# Recognizing a strand edge and a helix on a Legionella anti-anti-sigma factor

The exposed edge of a β-strand offers backbone hydrogen bonds that almost any partner strand could satisfy. Specific recognition must therefore come from side chains that fit the surrounding surface. The putative anti-sigma-B factor antagonist (anti-anti-sigma-B factor) of Legionella posed this problem to a 124-residue nanobody, at a site where a strand ran beside a helix and a loop. All structures and binding outcomes described here were computed predictions rather than measurements.

Target sequence: MTTIKFKPETNLTFKTVVTVRNQLYQAMAESPAEKFCLDLSAVNHCDSAGLALIIEARKLCKQKNKIFDVVGISPETQSLAEFCGVKSLLQFA

Starting nanobody: DVQLVESGGGLVQPGGSLRLSCAASGFTFSSYTMGWFRQAPGKEREFIGAINKGGFVFVYAVSEKGRFTISRDNSKNTLYLQMNSLRPEDTAVYYCAAFEASMYHFRVDRALYWGQGTLVTVSS

Predicted starting complex, target first:
Amino acid sequence: MTTIKFKPETNLTFKTVVTVRNQLYQAMAESPAEKFCLDLSAVNHCDSAGLALIIEARKLCKQKNKIFDVVGISPETQSLAEFCGVKSLLQFA
Amino acid sequence: DVQLVESGGGLVQPGGSLRLSCAASGFTFSSYTMGWFRQAPGKEREFIGAINKGGFVFVYAVSEKGRFTISRDNSKNTLYLQMNSLRPEDTAVYYCAAFEASMYHFRVDRALYWGQGTLVTVSS
Repeated sequence: MTTIKFKPETNLTFKTVVTVRNQLYQAMAESPAEKFCLDLSAVNHCDSAGLALIIEARKLCKQKNKIFDVVGISPETQSLAEFCGVKSLLQFA
Repeated sequence: DVQLVESGGGLVQPGGSLRLSCAASGFTFSSYTMGWFRQAPGKEREFIGAINKGGFVFVYAVSEKGRFTISRDNSKNTLYLQMNSLRPEDTAVYYCAAFEASMYHFRVDRALYWGQGTLVTVSS
């Protein structure tokens, strides 16, 4: 019984999202953990491509029957999620 | 020669904090997954958690319940374990270990290198 945590150390934007996505998929493949935690506390800037990646992580966890948790969401990212109408998809629990 | 040297152990009161270090030499530290284990008196060596070579993927045993944080600094060849809210049951010898670059199969017999350990005693 383990938790895998993925903590990207870069912005989550159209310029970085391909690299971060590859790291995310590597983290999913490297561990059979039952729970996946996406820690965004080191992410200073997030755009709509970054938000889409967060939603993709949630979907992937659902497909693999993993518990998805996201922490450290900045006020900027929360505001973007509200503006885009996806705040409910990013519930923290 | 490969060496892993733990430090930072000692006597601490319940509720206290300690930060353990593991200094690595003799191998390319940044190419390995690193883990922490502990062994309490009369018990088997227990996995605490691990961190991937890049420092952005972590695995934690459920038993630590968020009190411990693993980090690494590849420029200093050093692995860290921050322990908070310590309890008497955390009393153990703490070991760092190196594994091939993967984030599963953290068993004692799969470790490539071991440190000699640092004793943490939590007692009032």

Residues are numbered sequentially along each chain, without an antibody numbering scheme. In the starting model, the binder's CDR2 and adjoining framework paired with the target strand: binder Phe56, Phe58 and Tyr60 made backbone hydrogen bonds with target Lys7, Lys5 and Thr3, respectively. Binder Phe56 and Val57 also reached the helix, while Val59 and Val62 lay against the target's first few residues. From CDR3, Met103 and Tyr104 met the target loop around Glu30.

Each variant was made from, and compared with, the best design up to that point, called the template.

## The strand edge and its flanks

Carrying Phe56Leu/Val59Leu, the binder was essentially unchanged in predicted binding, and the starting design remained the template. Leu56 kept the contact with target Phe6 and the backbone bond to Lys7, but touched Glu9 in place of Gln23. Leu59 held target Ile4 and gave up Thr2. Both replacements were hydrophobic, which may explain why the pair was tolerated.

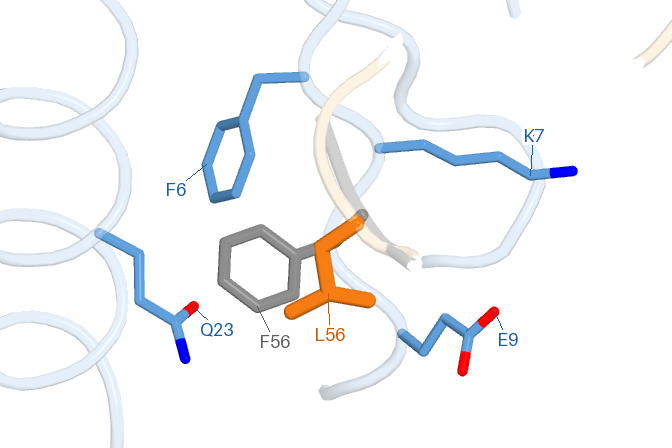
Phe56Leu, with the old side chain in gray, the new one in orange, and target Phe6, Lys7, Glu9 and Gln23 in blue. Dashes in these pictures mark polar contacts in a single prediction; the text goes by what most predictions agree on, which may be fewer bonds.

All told, the Phe56Ser/Phe58Trp variant was predicted to bind far more weakly. It could not be placed reliably on the target, so its contacts were unknown. Serine removed the ring that had covered target Phe6 and Gln23, while tryptophan added bulk beside target Lys5. Either could have disturbed the strand pairing.

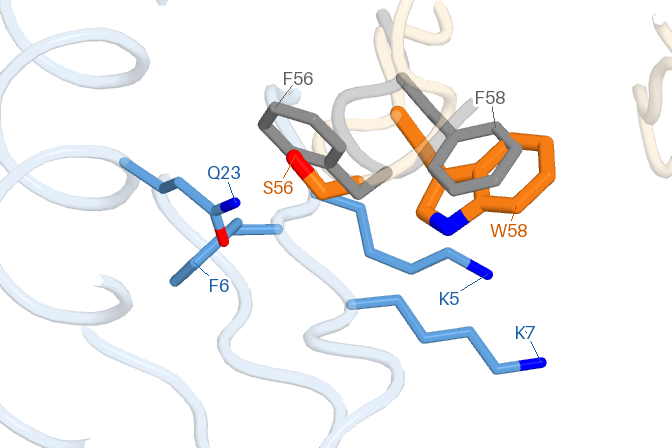
Phe56Ser/Phe58Trp laid onto the template's pose, near target Lys5, Phe6, Lys7 and Gln23.

Next came Phe58Arg/Tyr104Glu, and modelled affinity worsened. No dependable arrangement of the complex emerged. In the template, Phe58 had rested on target Lys5 and Tyr104 on target Glu30, Ser31 and Pro32. Each change thus put a charge near one of the same sign, making repulsion a plausible cause at either site.

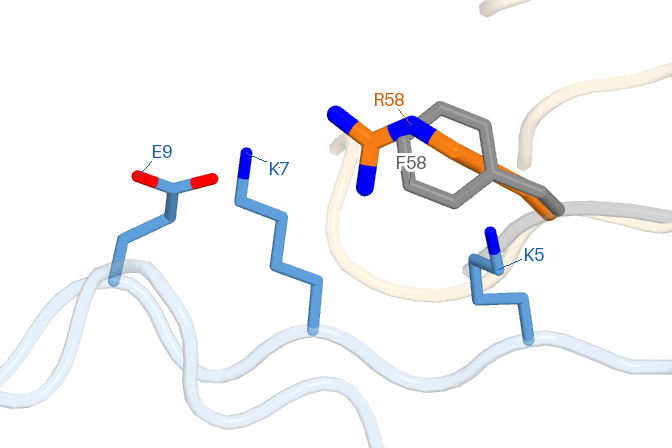
Phe58Arg with target Lys5, Lys7 and Glu9.

Computed binding after Phe58Ile/Tyr104His was on par with that of the template, which was retained. Ile58 preserved both the backbone bond and the packing with target Lys5, suggesting that a ring was dispensable there. His104 only grazed target Glu30, and binder Val59 lost target Thr2. The tyrosine's broad coverage of the loop was apparently not essential.

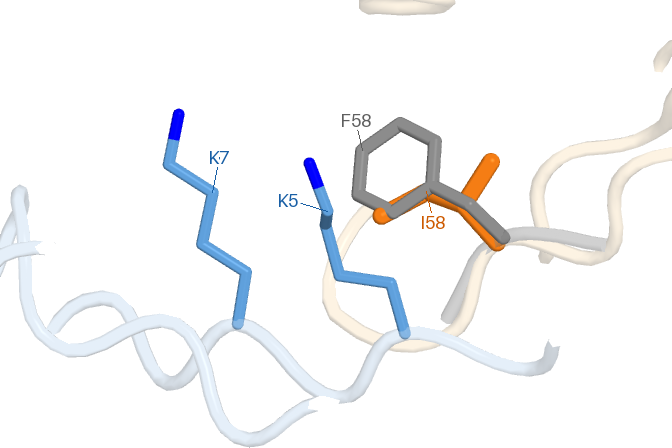
Phe58Ile beside target Lys5 and Lys7.

When Phe56Ile/Val59Gly was compared with the template, its predicted binding was judged far worse. The binder's position became uncertain. Glycine removed the side chain that had met target Thr2 and Ile4 and probably loosened the strand, while isoleucine replaced the flat ring against target Phe6 and Gln23. The two effects could not be separated.

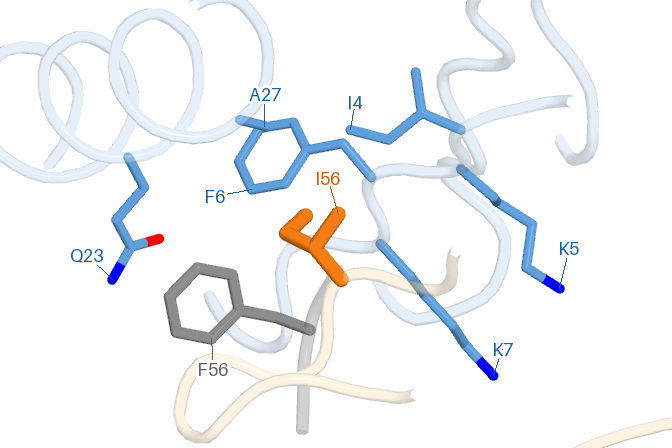
Phe56Ile superimposed on the template's pose, with target Ile4 to Lys7, Gln23 and Ala27.

## Between the strand and the helix

Against the template, Val57Trp likely lost on binding, by a large computed margin. Valine had fitted between target Ile4 on the strand and Ala27 on the helix, and with tryptophan no credible complex was obtained. Because this change came alone, it pointed to a space too confined for an indole ring.

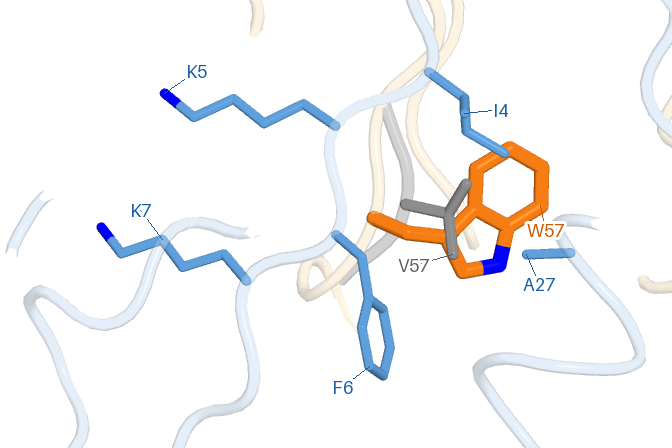
Val57Trp with target Ile4 to Lys7 and Ala27.

Carrying Phe56Tyr/Tyr104Lys, the binder was improved in predicted binding and became the template. Tyr56 retained the phenylalanine's contacts with target Phe6, Gln23 and Lys7, adding a hydroxyl near the polar helix surface. Lys104 touched only target Glu30, where its positive charge may have compensated for the lost contacts with Ser31 and Pro32. No new hydrogen bond explained the gain, and neither change could be credited alone.

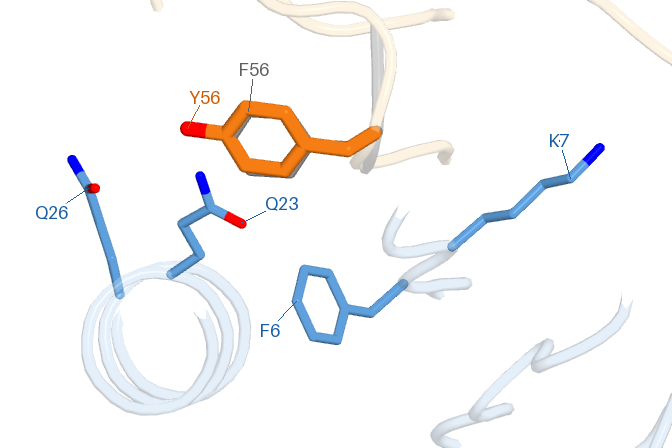
Phe56Tyr among target Phe6, Lys7, Gln23 and Gln26.

Overall, the Tyr56Gln/Met103Arg variant was expected to bind much more weakly. Its placement was too uncertain to assign contacts. Glutamine took the aromatic surface away from target Phe6 and Gln23, whereas Met103 had by then merely brushed target Glu30. Loss of the ring seemed the likelier cause, although arginine could have interfered as well.

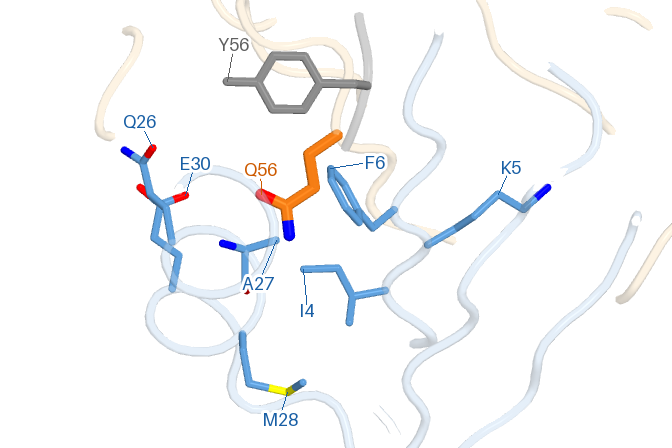
Tyr56Gln laid onto the template's pose, with target residues including Phe6, Gln26, Ala27 and Glu30.

With Tyr56Ala, computed affinity fell. Ala56 still made the backbone bond to target Lys7 and touched Phe6, but no longer reached Gln23. The side chain therefore appeared to contribute something beyond strand pairing, probably by covering more of the target than a methyl group could.

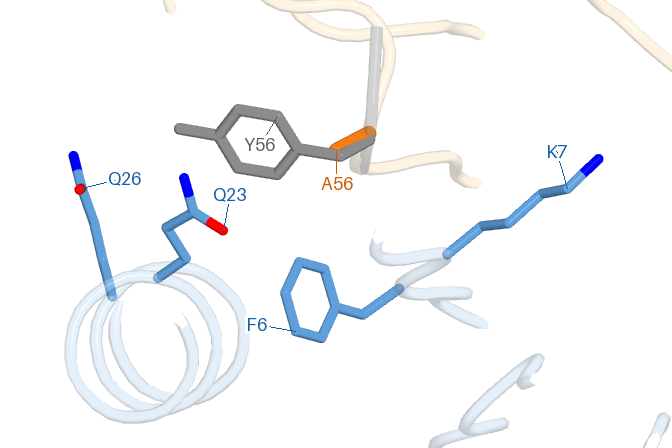
Tyr56Ala with target Phe6, Lys7, Gln23 and Gln26.

Predicted binding after Val57Ile was better than that of the template, and the change was carried forward. Isoleucine kept the contacts with target Ile4 and Ala27 and extended to Gln26, while binder Tyr56 gained a hydrogen bond to that same glutamine. One extra carbon seemed to improve the fit against the helix while preserving the β-branching that suits a strand.

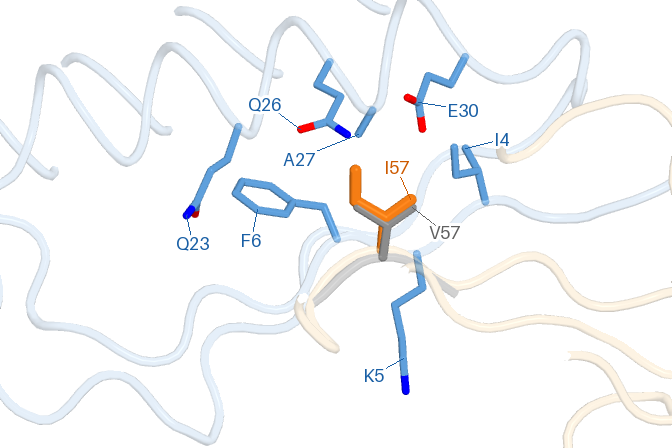
Val57Ile amid target Ile4, Phe6, Gln23, Gln26 and Ala27.

Set against the new template, Tyr56Lys/Phe58Arg was judged far worse in modelled binding. No trustworthy binding geometry was found. The changes removed both rings, along with the hydroxyl that had bonded to target Gln26, and introduced positive charges near target Lys5 and Lys7. Lost packing and repulsion may both have contributed.

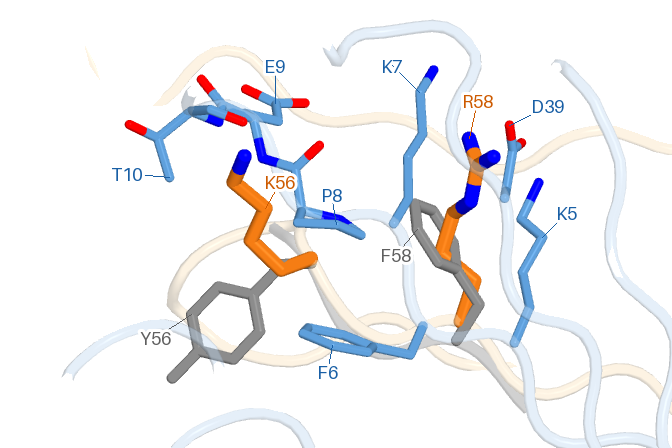
Tyr56Lys/Phe58Arg superimposed on the template's pose, with target Lys5 to Thr10 and Asp39.

## The helix and its adjoining loop

Against the template, Glu100Asp/Lys104Thr likely won on predicted binding, and both changes were kept. Thr104 lay against target Glu30, as lysine had, and also hydrogen-bonded to its backbone. Binder position 100 made no stable target contact before or after. Elsewhere, binder His105 gained target Pro32, Ile57 and Val59 left target Ile4, and Met103 left Glu30. The new bond was a plausible source of the gain, but Asp100 might have helped by reshaping CDR3.

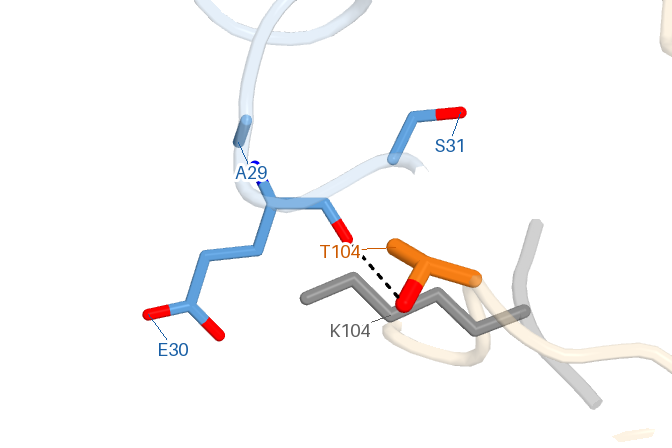
Lys104Thr beside target Ala29, Glu30 and Ser31.

Carrying Tyr56Ser/Thr104Lys, the binder was impaired in computed binding. Ser56 held target Phe6 and the Lys7 backbone but lost Gln23 and the hydrogen bond to Gln26, from which binder Ile57 also withdrew. Lys104 exchanged the contacts with target Glu30 for a bond to the Gln26 backbone, which apparently did not offset these losses.

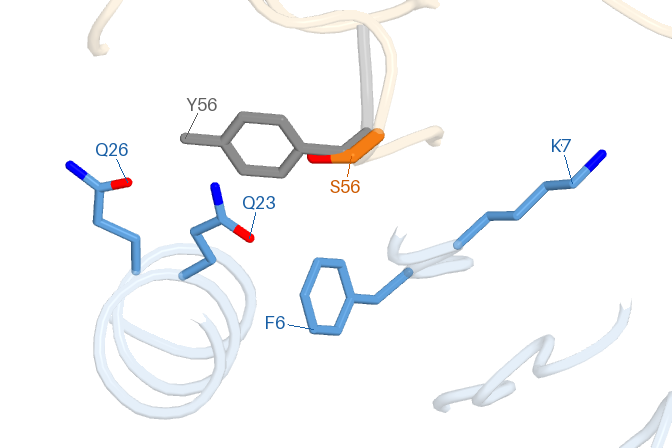
Tyr56Ser with target Phe6, Lys7, Gln23 and Gln26.

All told, the Ile57Leu variant was predicted to bind more weakly. Leucine kept target Ala27 but touched Phe6 in place of Gln26. Since the two side chains are isomers, the difference presumably lay in shape: moving the branch one carbon outward redirected the packing and may have made the strand conformation less favorable.

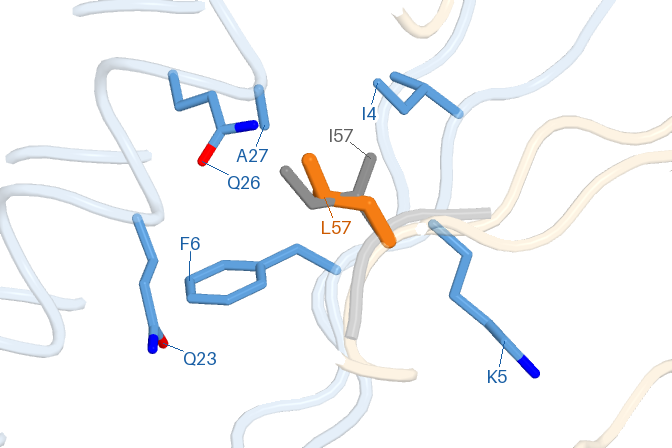
Ile57Leu amid target Ile4, Phe6, Gln23, Gln26 and Ala27.

Tyr56Trp followed, and expected affinity declined. Tryptophan preserved the packing against target Phe6 and Gln23 and the backbone bond to Lys7, but made no hydrogen bond to Gln26. A larger aromatic surface seemed unable to replace a well-placed hydroxyl.

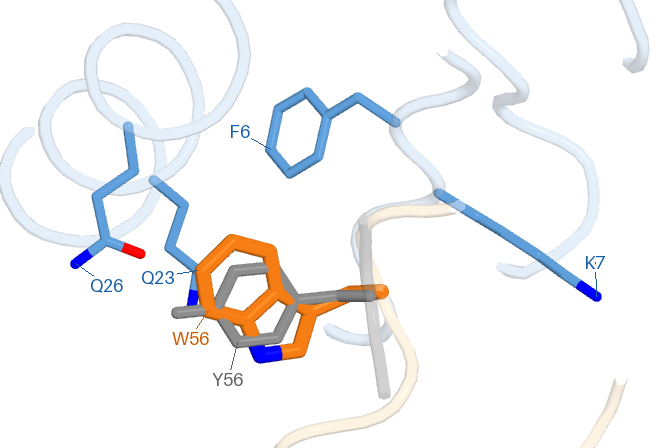
Tyr56Trp among target Phe6, Lys7, Gln23 and Gln26.

## The loop rim and the paired strand

Modelled binding after His105Asp was about equal to that of the template, so histidine stayed. His105 had leaned on target Pro32, whereas aspartate found no lasting partner. This peripheral contact probably contributed little.

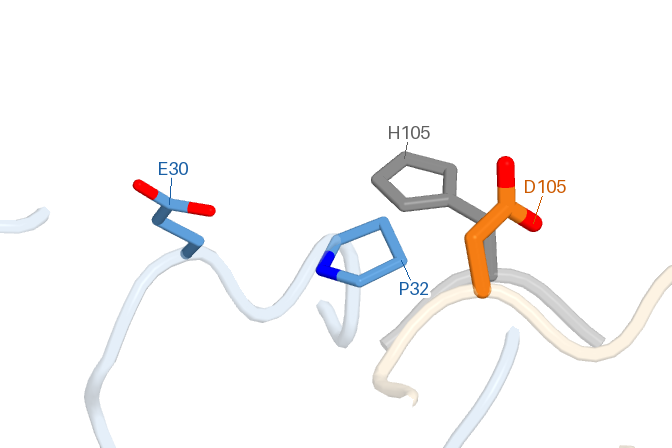
His105Asp near target Glu30 and Pro32.

Compared with the template, Ile57Glu/Phe58Val was judged far worse in predicted binding. The complex had no well-defined arrangement. Glutamate put a charge where isoleucine had nestled against target Gln26 and Ala27, and stripping water from a carboxylate is costly. Valine offered less surface to target Lys5, though the earlier tolerance of Ile58 made glutamate the stronger suspect.

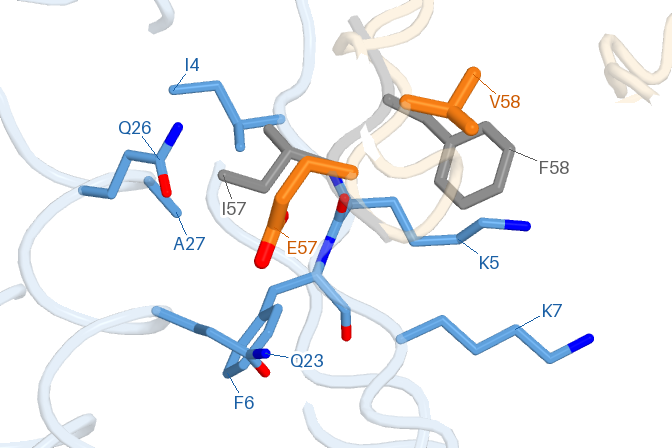
Ile57Glu/Phe58Val laid onto the template's pose, with target Ile4 to Lys7, Gln23, Gln26 and Ala27.

Against the template, Val59Thr/His105Leu likely lost on binding, and the predicted loss was large. The binder could not be positioned with confidence. Val59 had contacted target Thr2, and His105 target Pro32. Because position 105 had accepted aspartate, a polar group at 59 may have been responsible, but leucine could also have altered CDR3. The earlier contacts did not explain the size of the effect.

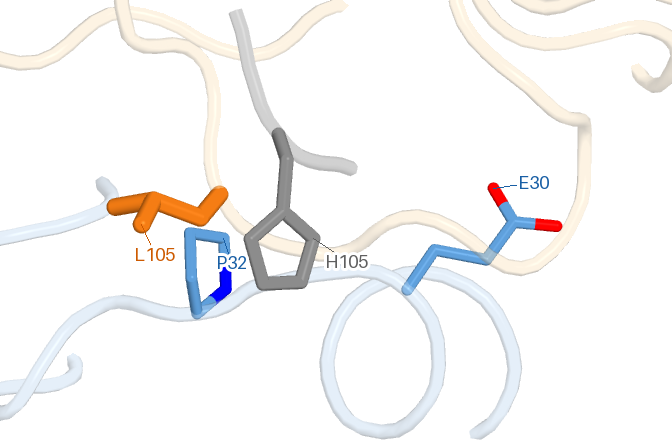
His105Leu near target Glu30 and Pro32.

## The interface as a whole

The best design overall was the Glu100Asp/Lys104Thr variant. It differed from the start by Phe56Tyr/Val57Ile/Glu100Asp/Tyr104Thr, ranked far above it in predicted binding, and had a confidently modelled interface.

Final nanobody: DVQLVESGGGLVQPGGSLRLSCAASGFTFSSYTMGWFRQAPGKEREFIGAINKGGYIFVYAVSEKGRFTISRDNSKNTLYLQMNSLRPEDTAVYYCAAFDASMTHFRVDRALYWGQGTLVTVSS

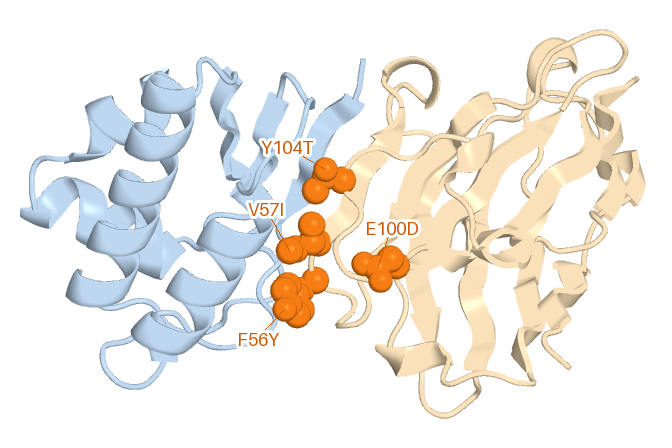
The whole final complex, with the target in pale blue, the binder in pale orange, and the side chains that differ from the start as orange spheres.

The predictions favored a binder that paired along the target's strand edge, with binder positions 56, 58, 60 and 62 bonded to the backbone of target Lys7, Lys5, Thr3 and Met1, and framework Phe47 resting against target Thr2. The clearest side-chain preferences lay where this strand faced the helix. Binder position 56 did best with tyrosine, which combined packing against target Phe6 and Gln23 with a hydrogen bond to Gln26, while alanine and tryptophan each fell short. Position 57 favored a compact, β-branched hydrophobic residue, with isoleucine ahead of both valine and leucine.

The other preferences rested mostly on paired changes and were less certain. The models accepted phenylalanine or isoleucine at binder position 58 and valine or leucine at 59. In CDR3 they favored Thr104, bonded to the target's Glu30 backbone and accompanied by Asp100, while the contact made by His105 appeared optional. They argued against a bulky ring or a charge at 57, small or flexible polar residues at 56, glycine or threonine at 59, and positive charges beside target Lys5 and Lys7.